# A two-helix minibinder against a FliG domain protein

The starting design is a 63-residue minibinder whose two helices both lie against its target, a flagellar motor switch protein FliG C-terminal domain-containing protein from unclassified Candidatus Margulisiibacteriota. All structures and binding effects described here are computed, not measured.

Target sequence, possibly a single domain: MNENYFYFITKKNIQKFVFLLDKELAKNPGRDLELLTIVIGCLPGELAVDVLEHYPMEMQAEIMVGLVNYQQFEAEEVKRVVELFSENIKCVLGGEEFTKKVFERLDNDEKIAITSSISKSYSECSQKISHLVILFDDLFDMEAKDFNMVFSGIDANILAPAMVNMPDDKKKKVLASVSEGMGMMINEFIELRGDSIGKHEIEQAQKYIIDYSATFEAKGLIRIK

Starting binder sequence: NEEIRRIRILLRFKRREFDRVIRKLKRALRRGDEERAEKAFFHAVVLAEVIDTLEEALRRALS

Predicted structure:
Amino acid sequence: MNENYFYFITKKNIQKFVFLLDKELAKNPGRDLELLTIVIGCLPGELAVDVLEHYPMEMQAEIMVGLVNYQQFEAEEVKRVVELFSENIKCVLGGEEFTKKVFERLDNDEKIAITSSISKSYSECSQKISHLVILFDDLFDMEAKDFNMVFSGIDANILAPAMVNMPDDKKKKVLASVSEGMGMMINEFIELRGDSIGKHEIEQAQKYIIDYSATFEAKGLIRIK
Amino acid sequence: NEEIRRIRILLRFKRREFDRVIRKLKRALRRGDEERAEKAFFHAVVLAEVIDTLEEALRRALS
């Protein structure tokens, strides 16, 4: 007897299925083990193992105890569980907020690399994906008033490290937006510390400036893209 | 109370998975392995949403 209730689950969509499953577990935490036991008990063995691997060992053990004590699942209960997932499996993508959270874990070179890769593979999504990531160079394409608003509010101890490897035309643009005294401090820092500062310090300073500018954009005060 | 315990255990596990997948993403990017990088990227996005959902469920259970 072949009762493949979860016929739409494959090795290719396991991660999407686990995402939907986790959301249902969070909605109904009192029924989490019951739901998991039905899913694992009704999946083909190889897929069941792949799903189990996404759960802590303690939960895997509890599911296996449930399966050992298993009485036959009622077909109506299994069908209700299947219906929770069958429509939604086709379109599981993380939201814009969570895409940004992943970008926040990457440095600038990594953001460029993954954005380029996705744009080639998913050309329909390229504008949406590029819209979700703010690169340091994007700040230089802002209107002059927006650029000046952001850069005039940043301390020399952040601006100076951020500028060390910057092209001369961009350095001039930043220096034009700050006071003469601040410009002198920045130039002194670059002369004295420029050769000794590490890539990670530069990237952290640039990340700070990106995050700072994002707060102005969130308030509607500037437009970065 | 078993509800809260399981949410905490699952949340800790998913946070560890997220960090692991970010490391896989960074490794794939360094190697120029675009297919693995894209897979890890989308996996990380899904995990970020799962973590947020579980954090919300935990807040509700503790309130």
């Amino acid at each position: 007897m072949n009762e493949n209730y979860f016929y739409f689950i494959t090795k290719k969509n396991i991660q999407k299925f686990v995402f939907l499953l986790d959301k249902e577990l969070a909605k109904n935490p009192g029924r989490d083990l019951e739901l998991l036991t039905i899913v694992i008990g009704c999946l083909p063995g190889e897929l069941a193992v792949d799903v189990l691997e996404h759960y802590p060992m303690e939960m895997q053990a509890e599911i296996m105890v449930g399966l050992v004590n298993y009485q036959q699942f009622e077909a109506e209960e299994v069908k209700r569980v299947v219906e929770l997932f069958s429509e939604n499996i086709k379109c599981v993508l993380g939201g814009e907020e969570f895409t940004k959270k992943v970008f926040e874990r990457l440095d600038n070179d990594e953001k460029i690399a993954i954005t380029s890769s996705i744009s080639k593979s998913y050309s329909e999504c390229s504008q949406k994906i590029s819209h979700l990531v703010i690169l340091f160079d994007d700040l230089f394409d802002m209107e002059a008033k927006d650029f000046n608003m952001v850069f005039s509010g940043i301390d020399a101890n952040i601006l100076a490290p951020a500028m060390v490897n910057m092209p001369d035309d961009k350095k001039k643009k930043v220096l034009a937006s700050v006071s003469e005294g601040m410009g002198m401090m920045i130039n002194e820092f670059i002369e004295l510390r420029g050769d000794s500062i590490g890539k990670h310090e530069i990237e952290q300073a640039q990340k700070y400036i990106i995050d700072y500018s994002a707060t102005f954009e969130a308030k509607g005060l500037i437009r970065i893209k | 109370n078993e509800e809260i315990r399981r949410i905490r255990i699952l949340l800790r596990f998913k946070r560890r998975e997220f960090d692991r997948v970010i490391r896989k993403l960074k490794r794939a990017l360094r190697r120029g392995d675009e297919e693995r990088a894209e897979k890890a990227f989308f996996h990380a996005v899904v995990l970020a949403e799962v973590i947020d959902t579980l954090e919300e469920a935990l807040r509700r259970a503790l309130s």

The binder's first helix begins near target Pro29 and Asp32, crosses the His54–Pro56 segment and ends against Leu106, Glu110 and Ile114. The second runs back from target Ser117, past Val102, Phe98 and Phe19, to Ala26. Nonpolar packing is accompanied by salt bridges, including binder Lys14 to target Asp22 and binder Glu49 to target Lys23.

Each variant is compared with the parent, the best design up to that point.

## 1. Leu29Lys/Val45Tyr

Leu29Lys/Val45Tyr is predicted to be strongly deleterious. Leu29, late in the first helix, packs against target Glu110, Ala113 and Ile114, whereas lysine touches Ala113 and Ser117. On the second helix, Tyr45 keeps valine's contacts, reaches target Leu93 and hydrogen-bonds to the Gly94 and Gly95 backbone. A charge in place of nonpolar packing, or a bulky ring against that loop, could be responsible. The starting design remains the parent.

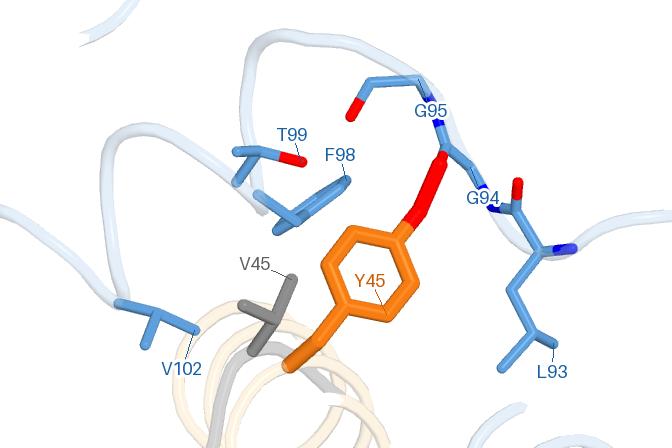
Val45Tyr beside target Leu93, Gly94, Gly95, Phe98, Thr99 and Val102, with the old side chain gray, the new one orange and target residues blue. In every panel, a dashed line is a polar contact in that particular model; the text goes by what most predictions agree on, which may be fewer bonds.

## 2. Ile9Phe/His43Ile

The Ile9Phe/His43Ile pair is predicted to be neutral. Ile9 rests on target Pro56, and His43 packs against and hydrogen-bonds to target Gln15. Neither replacement makes a lasting contact, which suggests that the original interactions contribute little. The variant is set aside.

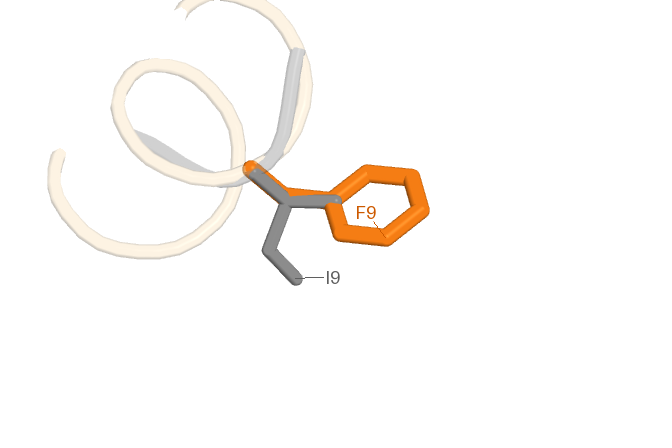
Ile9Phe, with the old binder laid onto the new pose and no target residue close enough to draw.

## 3. Phe13His

Phe13His leaves predicted binding about the same. In the first helix, Phe13 lies against target His54, Tyr55 and Pro56. Histidine still packs on Tyr55 and Pro56 and hydrogen-bonds to the His54 backbone, so a smaller, polar ring apparently serves as well. The parent keeps phenylalanine.

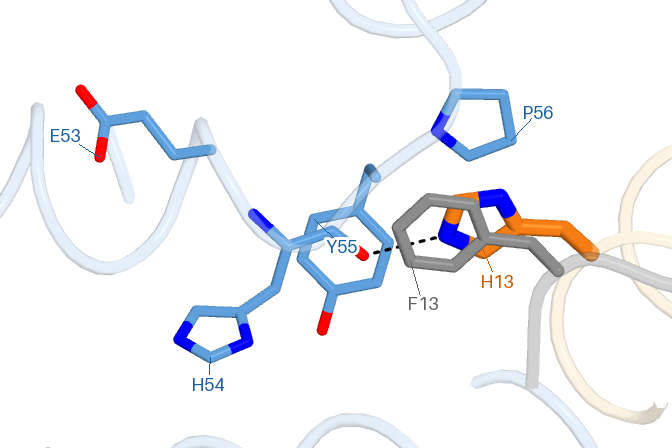
Phe13His beside target Glu53, His54, Tyr55 and Pro56.

## 4. Glu38Gln/Glu49Met

With Glu38Gln/Glu49Met, the design is expected to bind about as well as the parent. Gln38 preserves the hydrogen bonds to target Ser117 and Ser121 and adds one to the Ser117 backbone. Met49 gives up the salt bridge to target Lys23, but stays on Phe19 and Phe98 and reaches Leu93 and Gly94. Extra packing may offset the lost charge pair. Neither substitution is kept.

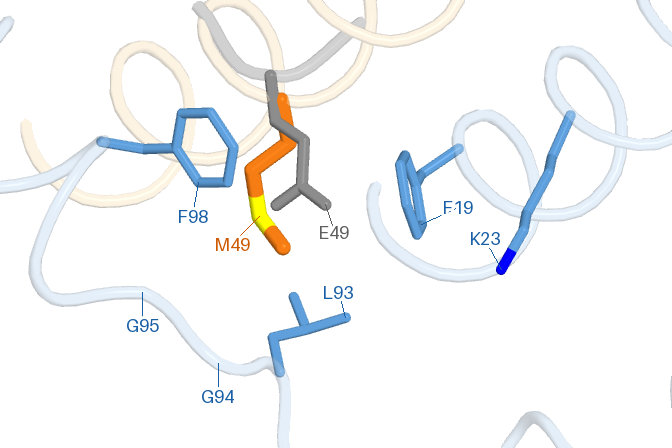
Glu49Met among target Phe19, Lys23, Leu93, Gly94, Gly95 and Phe98.

## 5. Ala48Ile

Ala48Ile is predicted to be neutral. Ala48, in the second helix, touches target Phe98, and isoleucine extends the contact to Lys101. There is evidently room for a branched side chain, but the flexible lysine may offer little hydrophobic reward. The parent stands.

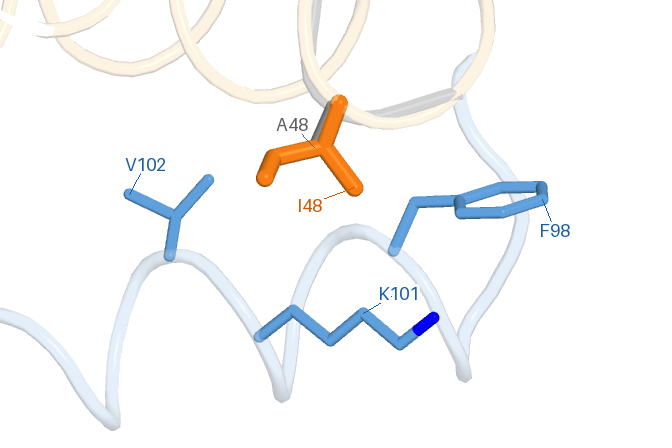
Ala48Ile beside target Phe98, Lys101 and Val102.

## 6. Ile9Leu/Val46Phe

Ile9Leu/Val46Phe is a much better predicted binder. Leu9 keeps the contact with target Pro56 and adds Glu58. The larger structural change is on the second helix: Val46 touches only target Phe19, while phenylalanine also reaches Gln15, Lys16, Val92, Leu93 and Gly94. Filling this space between a helix and a loop plausibly buries more nonpolar surface, although this variant alone cannot divide the credit. It becomes the parent.

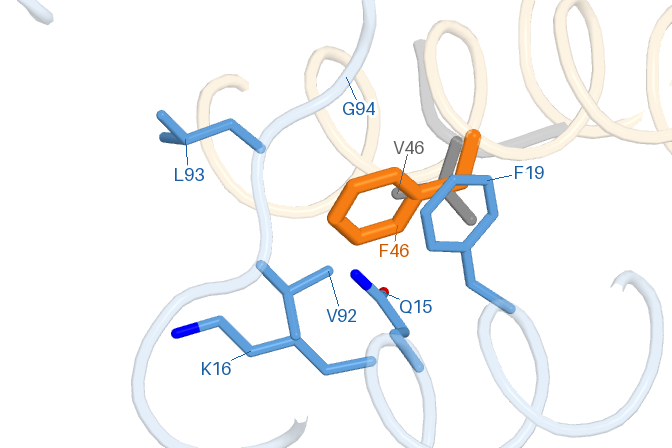
Val46Phe among target Gln15, Lys16, Phe19, Val92, Leu93 and Gly94.

## 7. Leu29Phe

Leu29Phe is predicted to be beneficial. The ring retains leucine's contacts with target Glu110, Ala113 and Ile114 and also meets Leu106. A broader nonpolar side chain probably covers this largely hydrophobic patch more fully, even though binder Phe18 loses its packing on target Arg105. The new parent carries Leu9, Phe29 and Phe46.

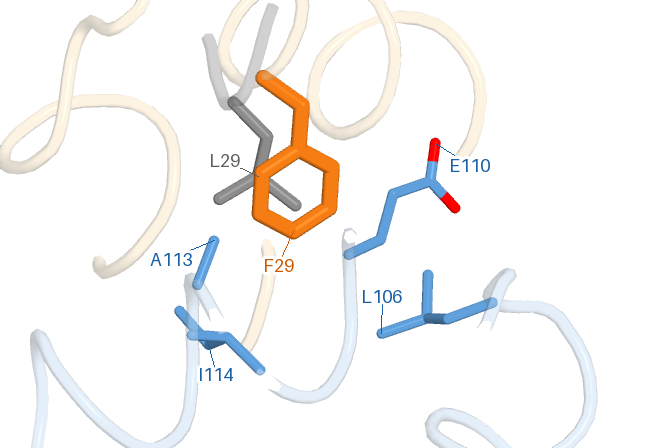
Leu29Phe against target Leu106, Glu110, Ala113 and Ile114.

## 8. Arg5Ala/Leu10Ile

Arg5Ala/Leu10Ile is expected to be a much weaker binder. Alanine removes the salt bridges from Arg5 to target Glu58 and Glu62. Leu10 spans target Tyr55, Pro56 and Met59, but isoleucine, which branches closer to the backbone, retains only Met59. Either loss could loosen the start of the first helix. The parent is retained.

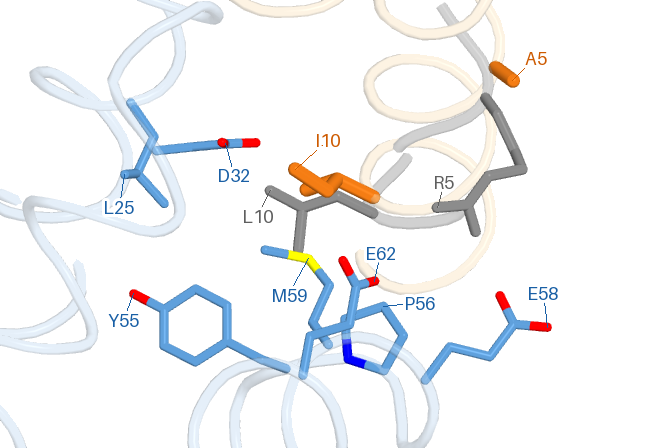
Arg5Ala and Leu10Ile near target Asp32, Tyr55, Pro56, Glu58, Met59 and Glu62.

## 9. Glu49Leu/Asp52Ile

The Glu49Leu/Asp52Ile variant is a far poorer predicted binder. In the parent, both acidic residues pack on target Phe98, and Glu49 also touches Phe19, pairs with Lys23 and hydrogen-bonds to the Gly95 backbone. The variant cannot be placed reliably on the target, so its contacts offer no explanation. Methionine was tolerated at position 49 in variant 4, making the lost salt bridge alone an unconvincing cause. Both substitutions are discarded.

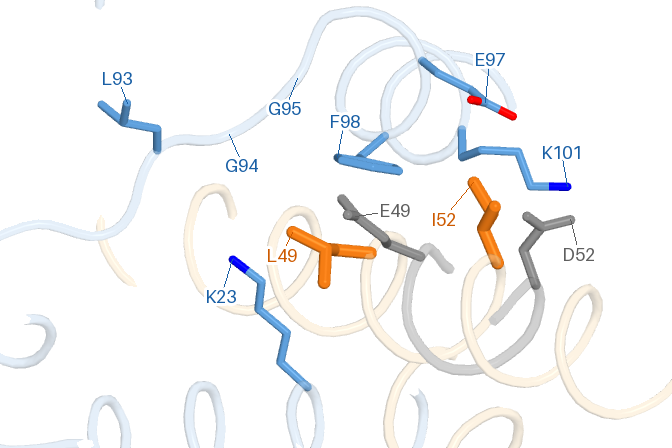
Glu49Leu and Asp52Ile near target Lys23, Gly95, Glu97, Phe98 and Lys101.

## 10. Phe13Leu/Phe46Val

Together, Phe13Leu and Phe46Val are predicted to be strongly deleterious. Leu13 holds target Tyr55 and Pro56 but loses His54. Val46 makes no persistent contact, vacating the space between target Phe19 and the Val92–Gly94 loop. Binder Arg5 and Arg6 also lose their salt bridges to target Glu62. The vacated space is a likely cause, though it is not isolated here. The parent is unchanged.

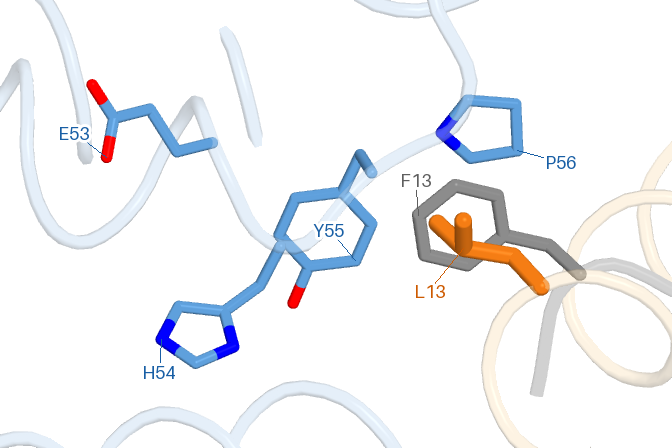
Phe13Leu beside target Glu53, His54, Tyr55 and Pro56.

## 11. Phe42Trp/Glu49Asp

Phe42Trp/Glu49Asp is expected to be a weaker binder. Phe42 packs on target Ile118, whereas tryptophan only grazes Gln15, Thr99, Ile118 and Ile129. The shorter Asp49 keeps the salt bridge to target Lys23 and the packing on Phe19 and Phe98, but loses the hydrogen bond to Gly95. A poorly seated indole or the shorter reach may account for the result. Neither is carried forward.

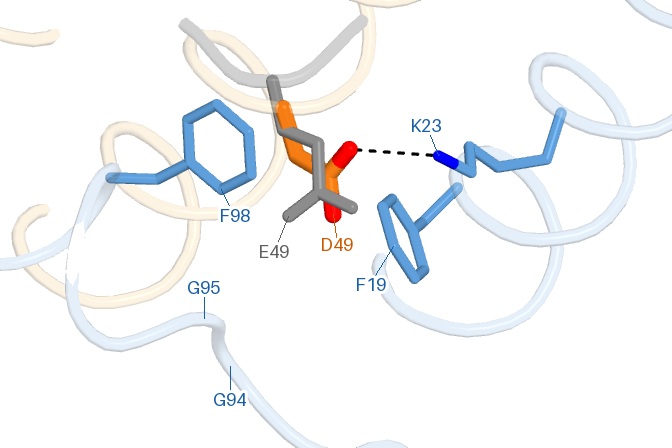
Glu49Asp beside target Phe19, Lys23, Gly94, Gly95 and Phe98.

## 12. Lys39Glu

Reversing a charge with Lys39Glu is predicted to be neutral. Lys39, on the second helix, hydrogen-bonds to target Gln15 through its backbone, and Glu39 also bonds to Gln15. Neither forms a salt bridge with the target, which may be why the sign of the charge matters little. Lysine stays.

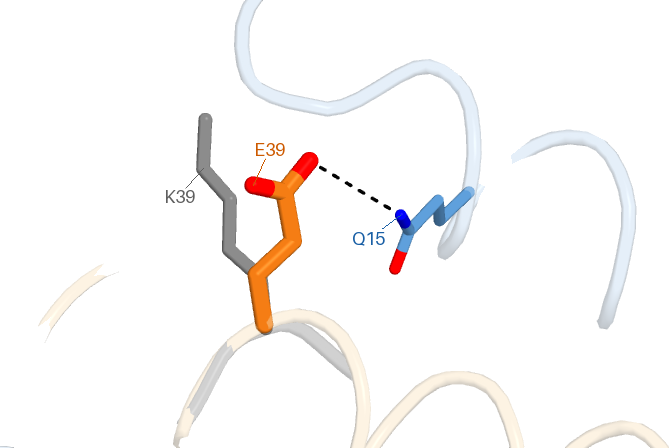
Lys39Glu beside target Gln15.

## 13. Phe46Leu

Phe46Leu makes no clear difference to predicted binding. Leucine gives up target Gln15, Leu93 and Gly94, but still bridges from Lys16 and Phe19 to Val92. Reaching across this gap seems to matter more than aromatic character. The parent keeps Phe46.

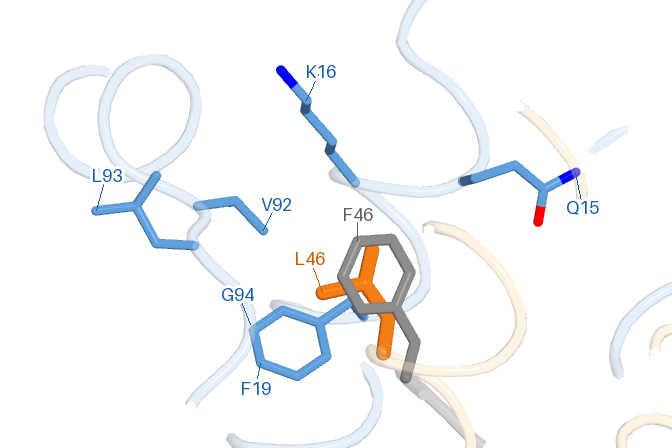
Phe46Leu among target Gln15, Lys16, Phe19, Val92, Leu93 and Gly94.

## 14. Leu10Gln/Phe18Val

Leu10Gln/Phe18Val is a poorer predicted binder. Like isoleucine before it, the polar Gln10 retains target Met59 but loses Tyr55 and Pro56. Phe18 only brushes target Val102 and Arg105, and valine brushes just Arg105. The recurring loss of packing points toward position 10, though both variants that change it carry a second substitution. The parent remains.

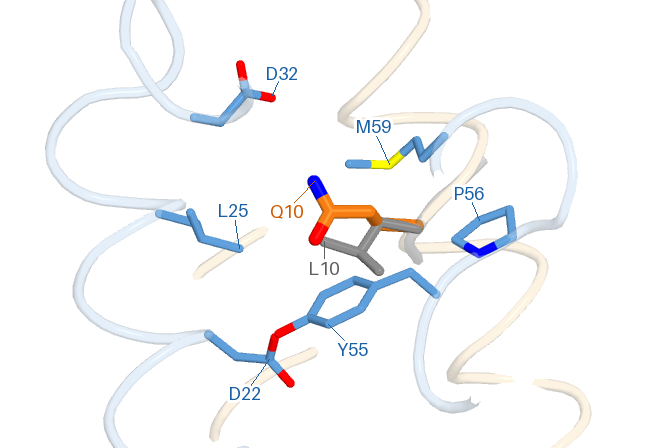
Leu10Gln near target Asp22, Leu25, Asp32, Tyr55, Pro56 and Met59.

## 15. Phe46Val

On its own, Phe46Val is predicted to be strongly deleterious. Valine touches only target Phe19, and new contacts from binder Phe18, Asp19 and Ile22 to target Arg105 do not compensate. Since leucine is tolerated, valine is probably too short to span the gap to Val92. This result supports position 46 as a major source of the gain in variant 6, and it could suffice to explain variant 10. Phe46 is retained.

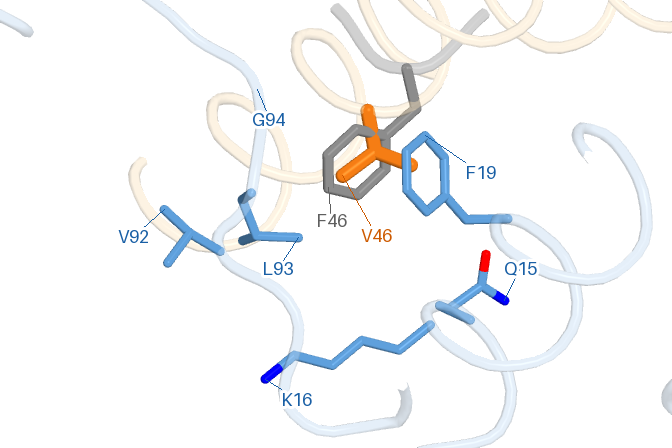
Phe46Val among target Gln15, Lys16, Phe19, Val92, Leu93 and Gly94.

## 16. Asp19Trp/Phe29Trp

The two tryptophans of Asp19Trp/Phe29Trp are predicted to be neutral together. Binder position 19 has no stable target contact before or after. Trp29 keeps target Glu110 and Ile114 but loses Leu106 and Ala113, suggesting that a broad ring over Ile114 matters more than the exact set of neighbors. The variant is not adopted.

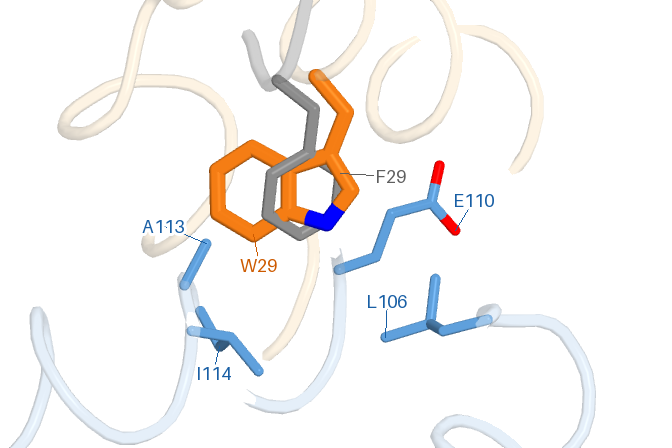
Phe29Trp against target Leu106, Glu110, Ala113 and Ile114.

## 17. Phe18Ala/Leu25Trp

Phe18Ala/Leu25Trp is expected to be a far weaker binder. Alanine removes the faint contacts of Phe18 with target Val102 and Arg105. Leu25 packs on target Leu106, and tryptophan extends to Glu110 and Ile114, which binder Phe29 already covers. Crowding, or lost support from Phe18 within the binder, is conceivable, but the contacts do not settle the cause. The parent is kept.

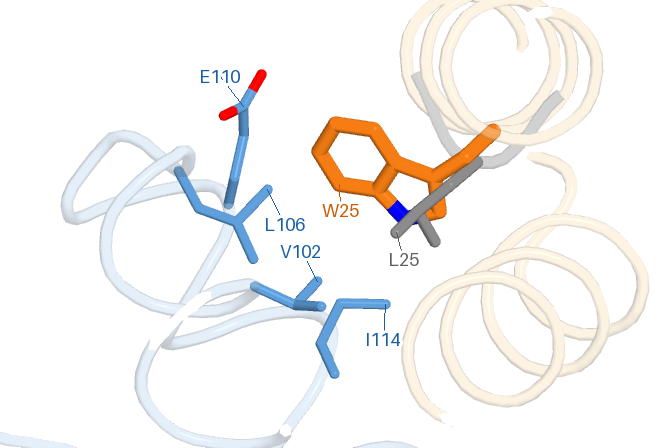
Leu25Trp beside target Val102, Leu106, Glu110 and Ile114.

## The final design and what the target favors

The best design is variant 7, which differs from the start by Ile9Leu/Leu29Phe/Val46Phe. It is expected to be a much stronger binder than the starting design, and its interface is modelled with confidence.

Final binder sequence: NEEIRRIRLLLRFKRREFDRVIRKLKRAFRRGDEERAEKAFFHAVFLAEVIDTLEEALRRALS

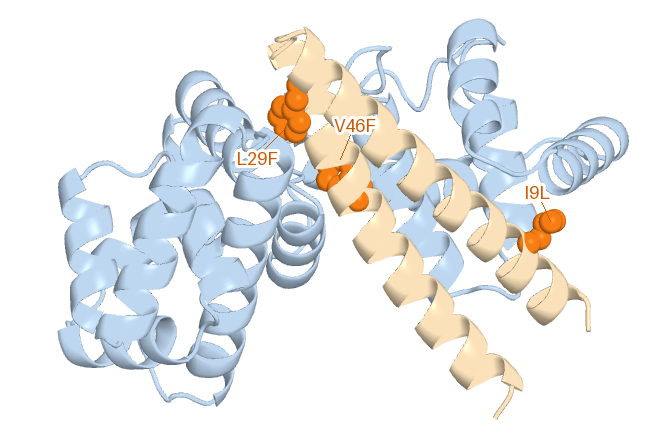
The final complex, with the target pale blue, the binder pale orange and the side chains that differ from the start as orange spheres.

The predictions most clearly favor hydrophobic bulk at two binder positions. Position 46 needs a side chain that reaches from target Phe19 to Val92: phenylalanine or leucine serves, and valine should be avoided. Position 29 favors an aromatic ring over target Ile114, with phenylalanine ahead of leucine and tryptophan apparently tolerated. Between these sites, binder Phe41 lies among target Val102, Phe103, Leu106, Ile114 and Ile118; it looks central but is never varied.

Paired substitutions give less certain guidance. They favor keeping binder Leu10 on target Tyr55 and Pro56, Arg5 beside the acidic Glu58 and Glu62, and a long side chain such as glutamate or methionine at position 49, against target Phe19 and Phe98. Binder positions 9, 13, 39, 43 and 48 tolerate at least some change.

Added bulk is not favored everywhere. Variants with Tyr45, Trp42 or Trp25 are all poorer predicted binders, as are those with Lys29 or the Leu49/Ile52 pair, though none of these residues is tested alone. The predictions favor filling the available nonpolar spaces with side chains of suitable reach while preserving the packing and charge pairs around them.